Student: The target is a VRR-NUC domain-containing protein, and its site mixes greasy side chains, arginines and exposed backbone. How can a 90-residue minibinder satisfy all three?

Target: MPSPKTAFIPKISEVQFQQQVIDLARIYGYHLTYHPFDSRRSRAGWPDLVLANSARSRVLIRELKTDVGKVSPDQLEWLGVLQLSGINAGVWRPMDLRNGHIIKDLRGDE

Starting binder: SEEEKKEEDKKLKEIIKVLERQNKENVKKNPEKKKLYNKLFFFIVAFLLAQSGSPEFTKESLEEIKKSPDFKELSEEEKEAIIEMAKERA

Predicted structure:
């Protein structure tokens, strides 16, 4: 039997999740956002979202997935290159919003 | 429209500035990785220019990149690859 909490939580589309993330990031000072318009124009695997907070000199780059979406090999490669460059890059899913991981990333006080 | 292109170039310019400041902080924390961080920074900037920059902004940005001492320290092969990446969709 699924838990009662699972039964009450509606599915969220990747588009809805993206908008929630952008809105939340703006509250934390990330007013500069970039999102590729068309997958045909972007190189395969580049992450969905660039968030920049000018006042803090801080950039987050994130691949957005549904809770069950898979990260492709091309996406993993780009995330690795970005991380090697010292950029805070990773994957966010709706569960990361619910458990506070996204807010922790946006605050950046680890 | 012309106004939308200007706004997108302005946003991209500001994002690149934030990336540059963050890169300088990363180099400061790990000076031994300076060449790696700078190489990857220029690759990432070139990629963003190719993906989102207007042709005019991309050309202007490449001229600034070519003058940077940190870019000049890269190998000729690395410099050529960065320039080619910026031009792919400019």
């Amino acid at each position: 039997m699924p838990s009662p909490k699972t039964a009450f939580i509606p599915k969220i589309s990747e588009v809805q999740f993206q908008q929630q993330v952008i809105d939340l990031a703006r509250i934390y000072g990330y007013h500069l956002t970039y999102h590729p318009f068309d997958s045909r124009r972007s190189r395969a695997g580049w992450p969905d979202l660039v968030l920049a907070n000018s006042a803090r000199s801080r950039v987050l780059i994130r691949e957005l997935k549904t809770d069950v979406g898979k990260v492709s090999p091309d996406q993993l490669e780009w995330l690795g290159v970005l991380q090697l460059s010292g950029i805070n890059a990773g994957v966010w899913r709706p569960m990361d919003l619910r458990n506070g991981h996204i807010i922790k990333d946006l605050r950046g006080d680890e | 429209s012309e106004e939308e292109k200007k706004e997108e170039d302005k946003k991209l310019k500001e994002i690149i500035k934030v990336l540059e400041r963050q890169n300088k902080e990363n180099v400061k924390k790990n000076p031994e990785k300076k060449k790696l961080y700078n190489k990857l920074f220029f690759f990432i900037v070139a990629f963003l220019l190719a993906q989102s920059g207007s042709p005019e902004f991309t050309k202007e940005s490449l001229e600034e990149i070519k003058k940077s001492p940190d870019f000049k320290e890269l190998s000729e092969e690395e410099k050529e690859a960065i320039i080619e990446m910026a031009k792919e969709r400019a």

Tutor: It needs nonpolar surfaces that fit, plus polar groups placed to find partners. Every structure and effect here is predicted, with no binding measurements involved. Each variant mutates the best binder so far, the parent sequence.

Student: What about Lys11→Gln + Ile44→Tyr? Lys11 grazes target Thr33, and Ile44, in helix 2, rests on target Leu82.

Tutor: Predicted affinity falls sharply. Tyr44 adds target Trp46 and Ile61, but binder Phe47 loses target Arg43 and Trp78. Gln11 still grazes, so the bulky ring may be displacing its neighbors.

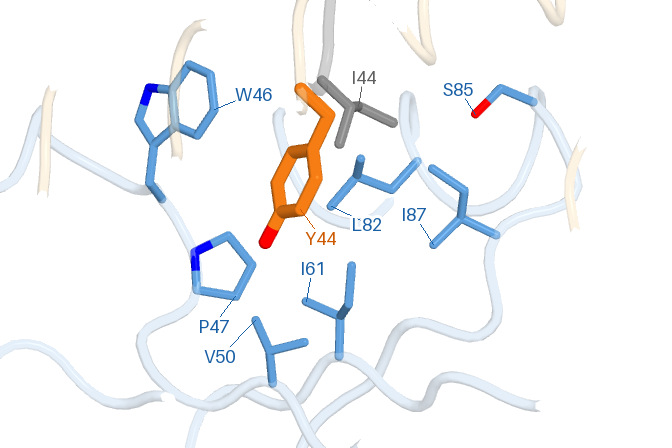
Ile44→Tyr near target Trp46, Ile61 and Leu82, with the old side chain gray, the new one orange and target residues blue. Throughout, dashed lines are the polar contacts of just the one model drawn; the discussion ignores those that don't recur across predictions.

Student: And Thr58→Ile + Arg89→Asn? Thr58, in helix 3, has no steady target contact; loop residue Arg89 lies against target Arg41.

Tutor: This ranks higher and becomes the parent sequence. Neither new residue holds a contact, though binder Phe43 gains target Trp78. Removing a positive charge beside an arginine plausibly helps, but Ile58 may also contribute.

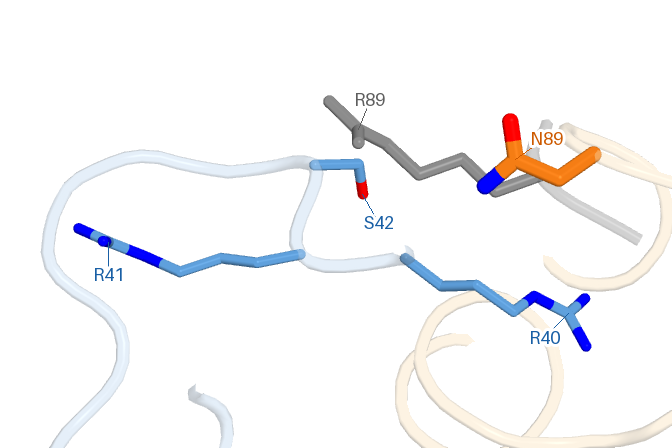
Arg89→Asn near target Arg40, Arg41 and Ser42.

Student: Leu36→Tyr + Ile58→Ala? Leu36 touches target Leu84, while Ile58 is off the interface.

Tutor: Predicted binding is greatly reduced. Tyr36 keeps Leu84, but binder Lys11, Gln22 and Asn26 lose their hydrogen bonds to target backbone. Either mutation might shift helix 1.

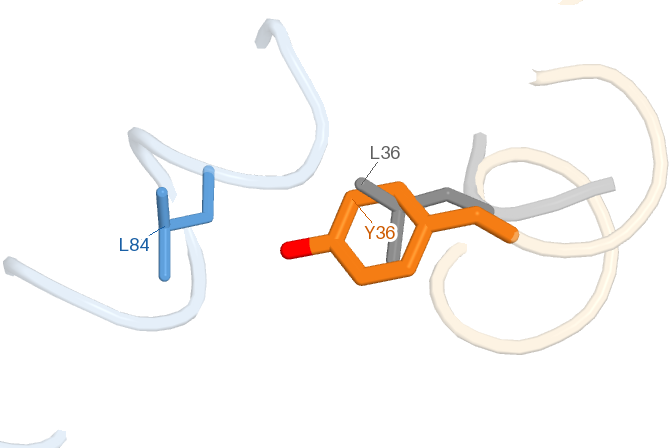
Leu36→Tyr beside target Leu84.

Student: Glu8→Tyr + Gln22→Tyr? In helix 1, Glu8 brushes target Tyr34, and Gln22 hydrogen-bonds to target Val59's backbone.

Tutor: It ranks far lower, with no reliable placement of the binder. Tyrosine probably cannot reproduce the amide's bond, though that is inference.

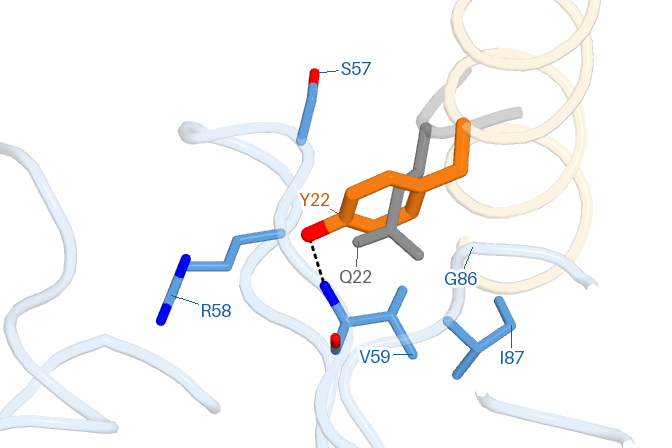
Gln22→Tyr near target Arg58 and Val59.

Student: Glu8→Val + Gln51→Arg? Besides that light Glu8 contact, this replaces Gln51's hydrogen bond to target Tyr34.

Tutor: Predicted affinity drops steeply, and the binding geometry is uncertain. Arginine might be repelled by nearby target arginines, but Val8 could also matter.

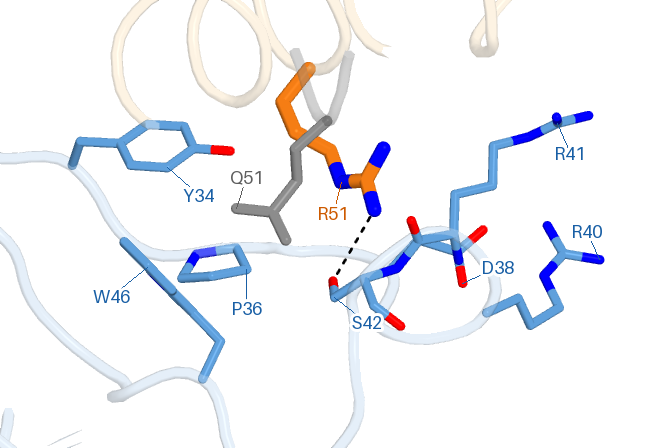
Gln51→Arg near target Tyr34, Arg40 and Arg41.

Student: Glu14→Val + Asn26→Tyr? Glu14 lies on target Leu32, and Asn26 hydrogen-bonds to target Gly86's backbone.

Tutor: The pair is predicted to destabilize the complex severely, leaving no trustworthy arrangement. A ring may fit poorly where a short amide meets backbone.

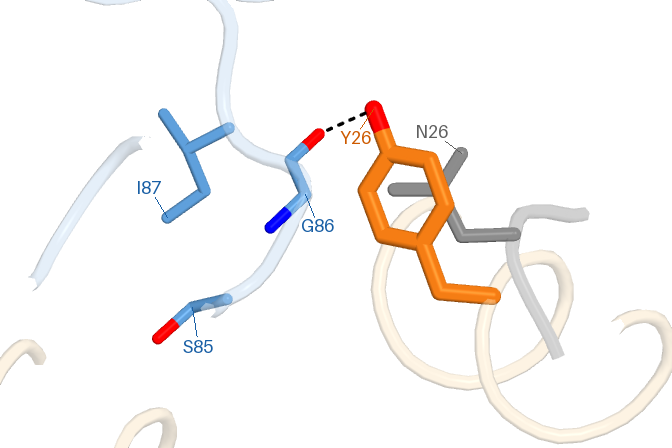
Asn26→Tyr near target Ser85, Gly86 and Ile87.

Student: Asn26→Ile + Ile44→Met, changing the partners of target Gly86 and Leu82?

Tutor: This ranks far lower, again without a dependable pose. Isoleucine's side chain cannot hydrogen-bond, and flexible methionine may fit less snugly; their effects cannot be separated.

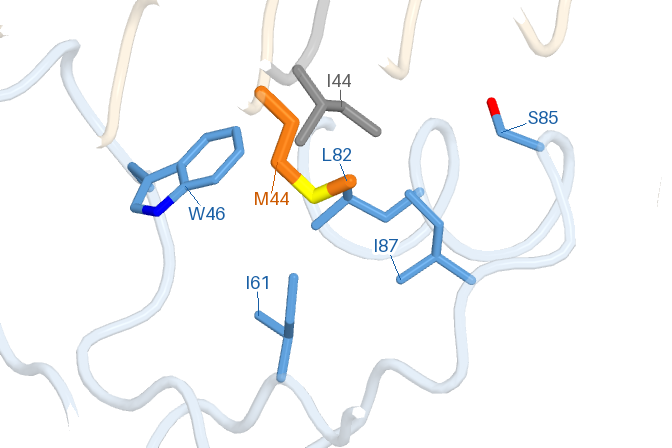
Ile44→Met near target Trp46, Ile61 and Leu82.

Student: Lys11→Ile + Glu20→Ala? In this parent, Lys11 hydrogen-bonds to target Thr33's backbone; Glu20 has no stable target partner.

Tutor: Predicted binding is improved, and both mutations carry forward. Ile11 only skims Thr33, while binder Ile15 gains target Leu32 and binder Val18 gains target Arg58. Helix 1 may seat better, perhaps helped by alanine's helical preference.

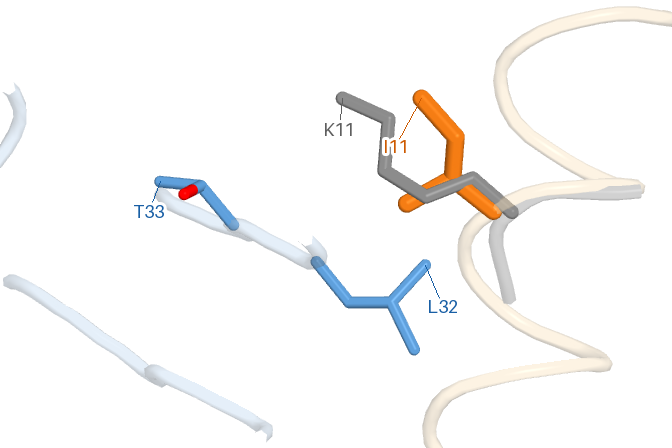
Lys11→Ile beside target Leu32 and Thr33.

Student: Leu48→Ala + Gln51→Trp? Leu48 covers target Tyr34 and Trp46. Gln51 touches target Pro36 and bonds to target Tyr34 and Arg43's backbone.

Tutor: They are predicted to weaken binding greatly. Ala48 loses contact, and Trp51 lies against target Arg41 and Arg43 without those bonds. Uncovering the aromatic rings is probably costly.

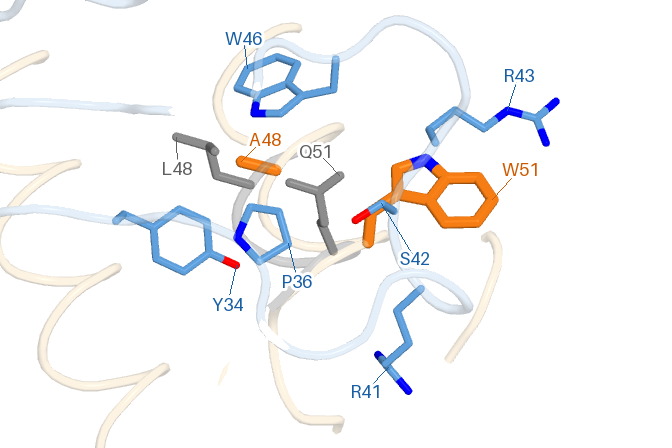
Gln51→Trp and Leu48→Ala near target Tyr34, Arg41, Arg43 and Trp46.

Student: Glu14→Asn + Leu19→Trp? Glu14 meets target Leu32, and Leu19 sits against target Val59 and Ile87.

Tutor: Predicted binding is essentially unchanged, so the parent sequence stays. Asn14 keeps Leu32, and Trp19 adds target Ile61 and Leu82, while binder Val18 loses target Arg58. There seems to be room for a ring, without evident benefit.

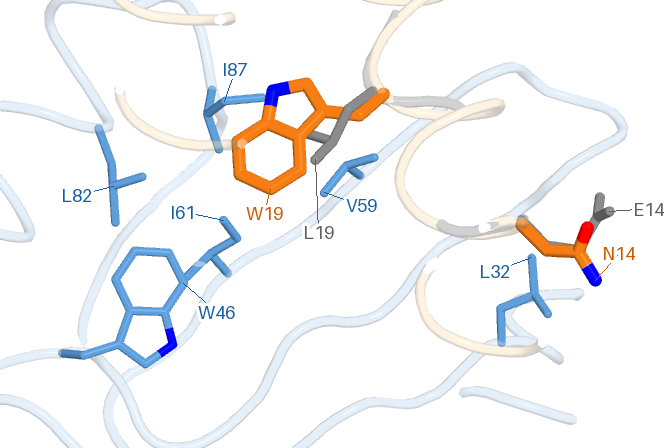
Leu19→Trp and Glu14→Asn near target Leu32, Val59, Ile61 and Ile87.

Student: Leu40→Met + Gln51→Glu? Leu40 rests on target Leu84 and Ser85, and Gln51 bonds to target Tyr34 and Arg43.

Tutor: Predicted affinity falls. Met40 trades Leu84 for target Val81, and Glu51 makes only glancing contacts. Glutamate lacks the amide's hydrogen-bond donor, and nearby arginines apparently do not compensate.

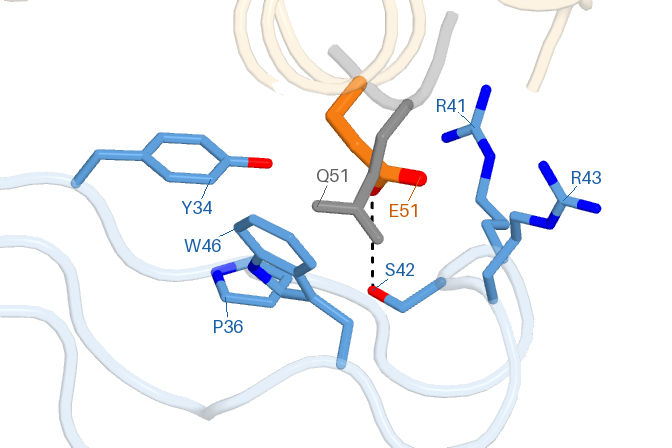
Gln51→Glu near target Tyr34, Arg41 and Arg43.

Student: Leu36→Glu + Ile44→Val, at the contacts with target Leu84 and Leu82?

Tutor: It ranks much lower. Glu36 disengages, Val44 touches target Ile87 instead, and binder Gln22 loses its backbone bond. Charge likely suits the greasy patch poorly, and valine may be too short.

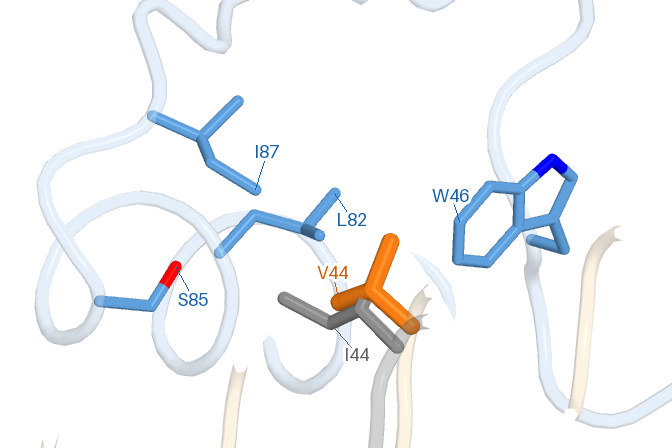
Ile44→Val near target Leu82 and Ile87.

Student: Phe43→Gln + Ser52→Asn? Phe43 leans on target Trp78, and Ser52 hydrogen-bonds to target Tyr34.

Tutor: Predicted binding is strongly reduced. Asn52 keeps its bond, but Gln43 leaves Trp78, and binder Gln22 and Gln51 lose bonds to target Val59 and Tyr34. Lost aromatic packing or crowding by asparagine could be responsible.

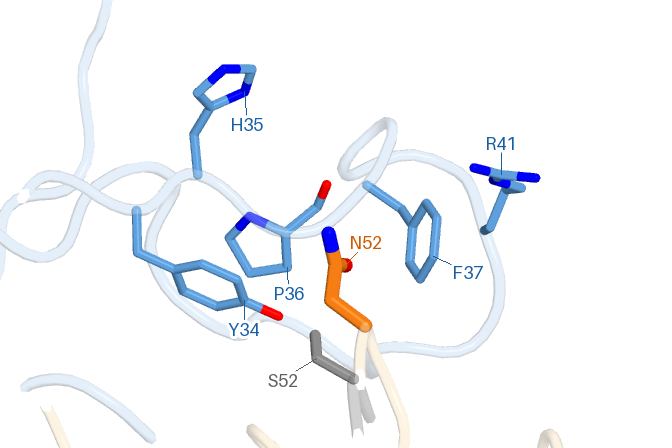
Ser52→Asn near target Tyr34 and Pro36.

Student: Asn23→Thr + Leu40→Phe? Asn23 brushes target Ser85, while Leu40 touches both it and target Leu84.

Tutor: Predicted affinity falls a long way. Thr23 makes no lasting contact, and Phe40 shifts toward target Val81. As with Met40, binder Leu19 and Leu36 lose target Ile87 and Leu84, suggesting leucine's shape lets its neighbors settle.

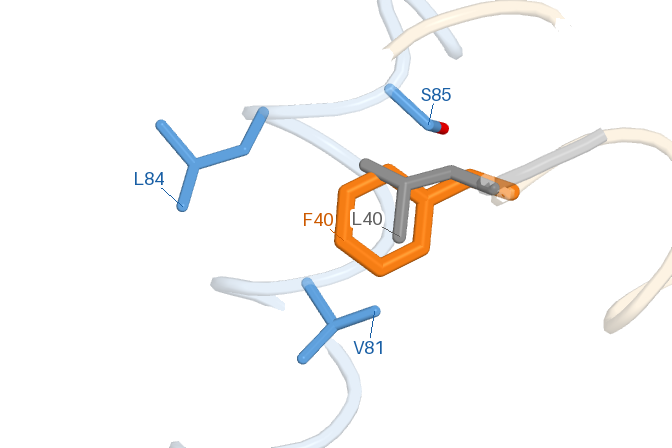
Leu40→Phe near target Val81, Leu84 and Ser85.

Student: Asn26→Gln + Tyr37→Leu? Asn26 bonds to target Gly86, and Tyr37 covers target Ser85 and Gly86.

Tutor: The variant ranks far lower. Gln26 touches Gly86 without the hydrogen bond, and Leu37 keeps only Ser85. The amide's reach probably matters, as may the ring's breadth.

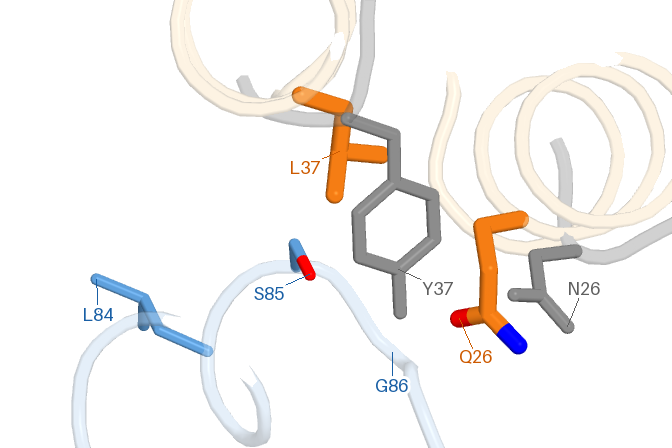
Tyr37→Leu and Asn26→Gln near target Ser85 and Gly86.

Student: Glu25→Arg + Phe57→Leu? Glu25 just reaches target Ser57; binder Phe57 has no persistent target contact.

Tutor: These are predicted to strengthen binding, giving a new parent sequence. Arg25 hydrogen-bonds to the backbone of target Arg56 and Ser57, while binder Gln51 and Ser52 lose their bonds to target Tyr34. Arginine's long reach to backbone carbonyls is a plausible cause, though Leu57 may contribute.

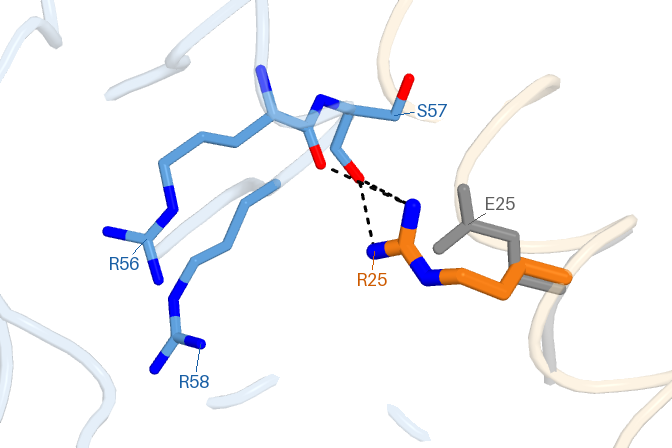
Glu25→Arg near target Arg56, Ser57 and Arg58.

Student: Val18→Ile + Arg21→Glu? Val18 nestles among target Ala52, Ser54, Ser57, Arg58 and Val59. Arg21 hydrogen-bonds to target Ser54 and Ser57.

Tutor: Predicted binding is reduced. Ile18 loses Ala52 and Arg58, Glu21 bonds only to Ser57, and binder Arg25 loses target Arg56. Isoleucine may be too large, and glutamate cannot donate to a carbonyl.

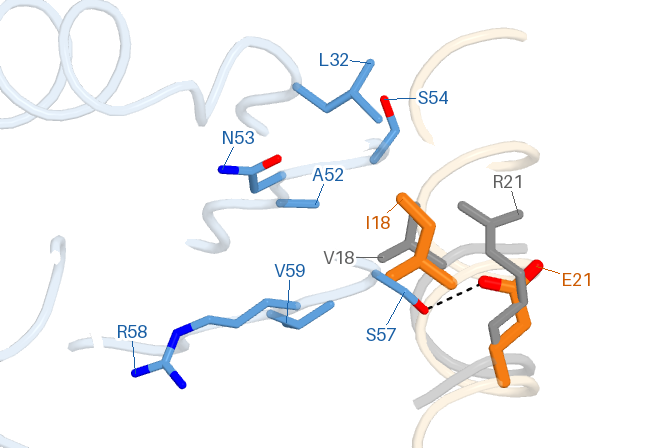
Val18→Ile and Arg21→Glu near target Ala52, Ser54 and Ser57.

Student: Which design ranks highest overall?

Tutor: The one with Lys11→Ile + Glu20→Ala + Glu25→Arg + Phe57→Leu + Thr58→Ile + Arg89→Asn. It ranks far above the start, with a confidently predicted interface.

Final binder: SEEEKKEEDKILKEIIKVLARQNKRNVKKNPEKKKLYNKLFFFIVAFLLAQSGSPELIKESLEEIKKSPDFKELSEEEKEAIIEMAKENA

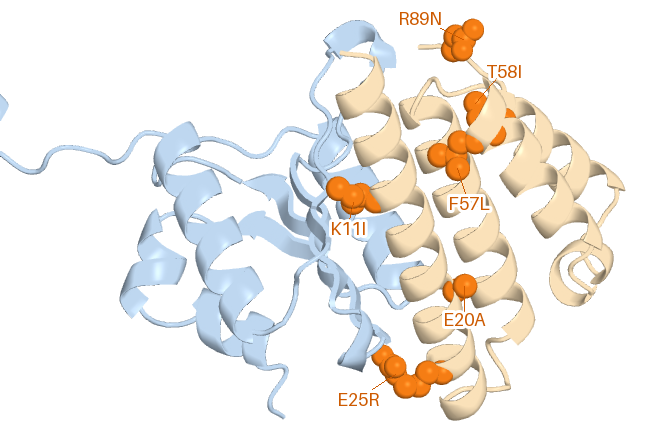
The final complex, with the target pale blue, the binder pale orange and mutated side chains as orange spheres.

Student: So what does this target want?

Tutor: Mutations come in pairs, so single positions remain inferences. The predictions favor a closely fitted nonpolar face. In binder helix 1, Ile15, Val18 and Leu19 cover the target strands around Tyr34 and Val59. In helix 2, Leu36, Tyr37, Leu40 and Ile44 cover target Leu82 through Gly86, while Phe47 and Leu48 meet target Trp46.

They also favor hydrogen-bond donors of the right length: binder Arg21 and Arg25 for the target backbone around Ser54 to Ser57, Gln22 for target Val59, and Asn26 for target Gly86. Near the target's arginines, neutral amides at binder positions 51 and 89 fare best.

The predictions discourage resizing binder residues 40, 44 or 48, stripping the rings from 37 or 43, putting charge at 36, and replacing the amides at 22 and 26. Extra bulk that merely touches more of the target brings no predicted gain.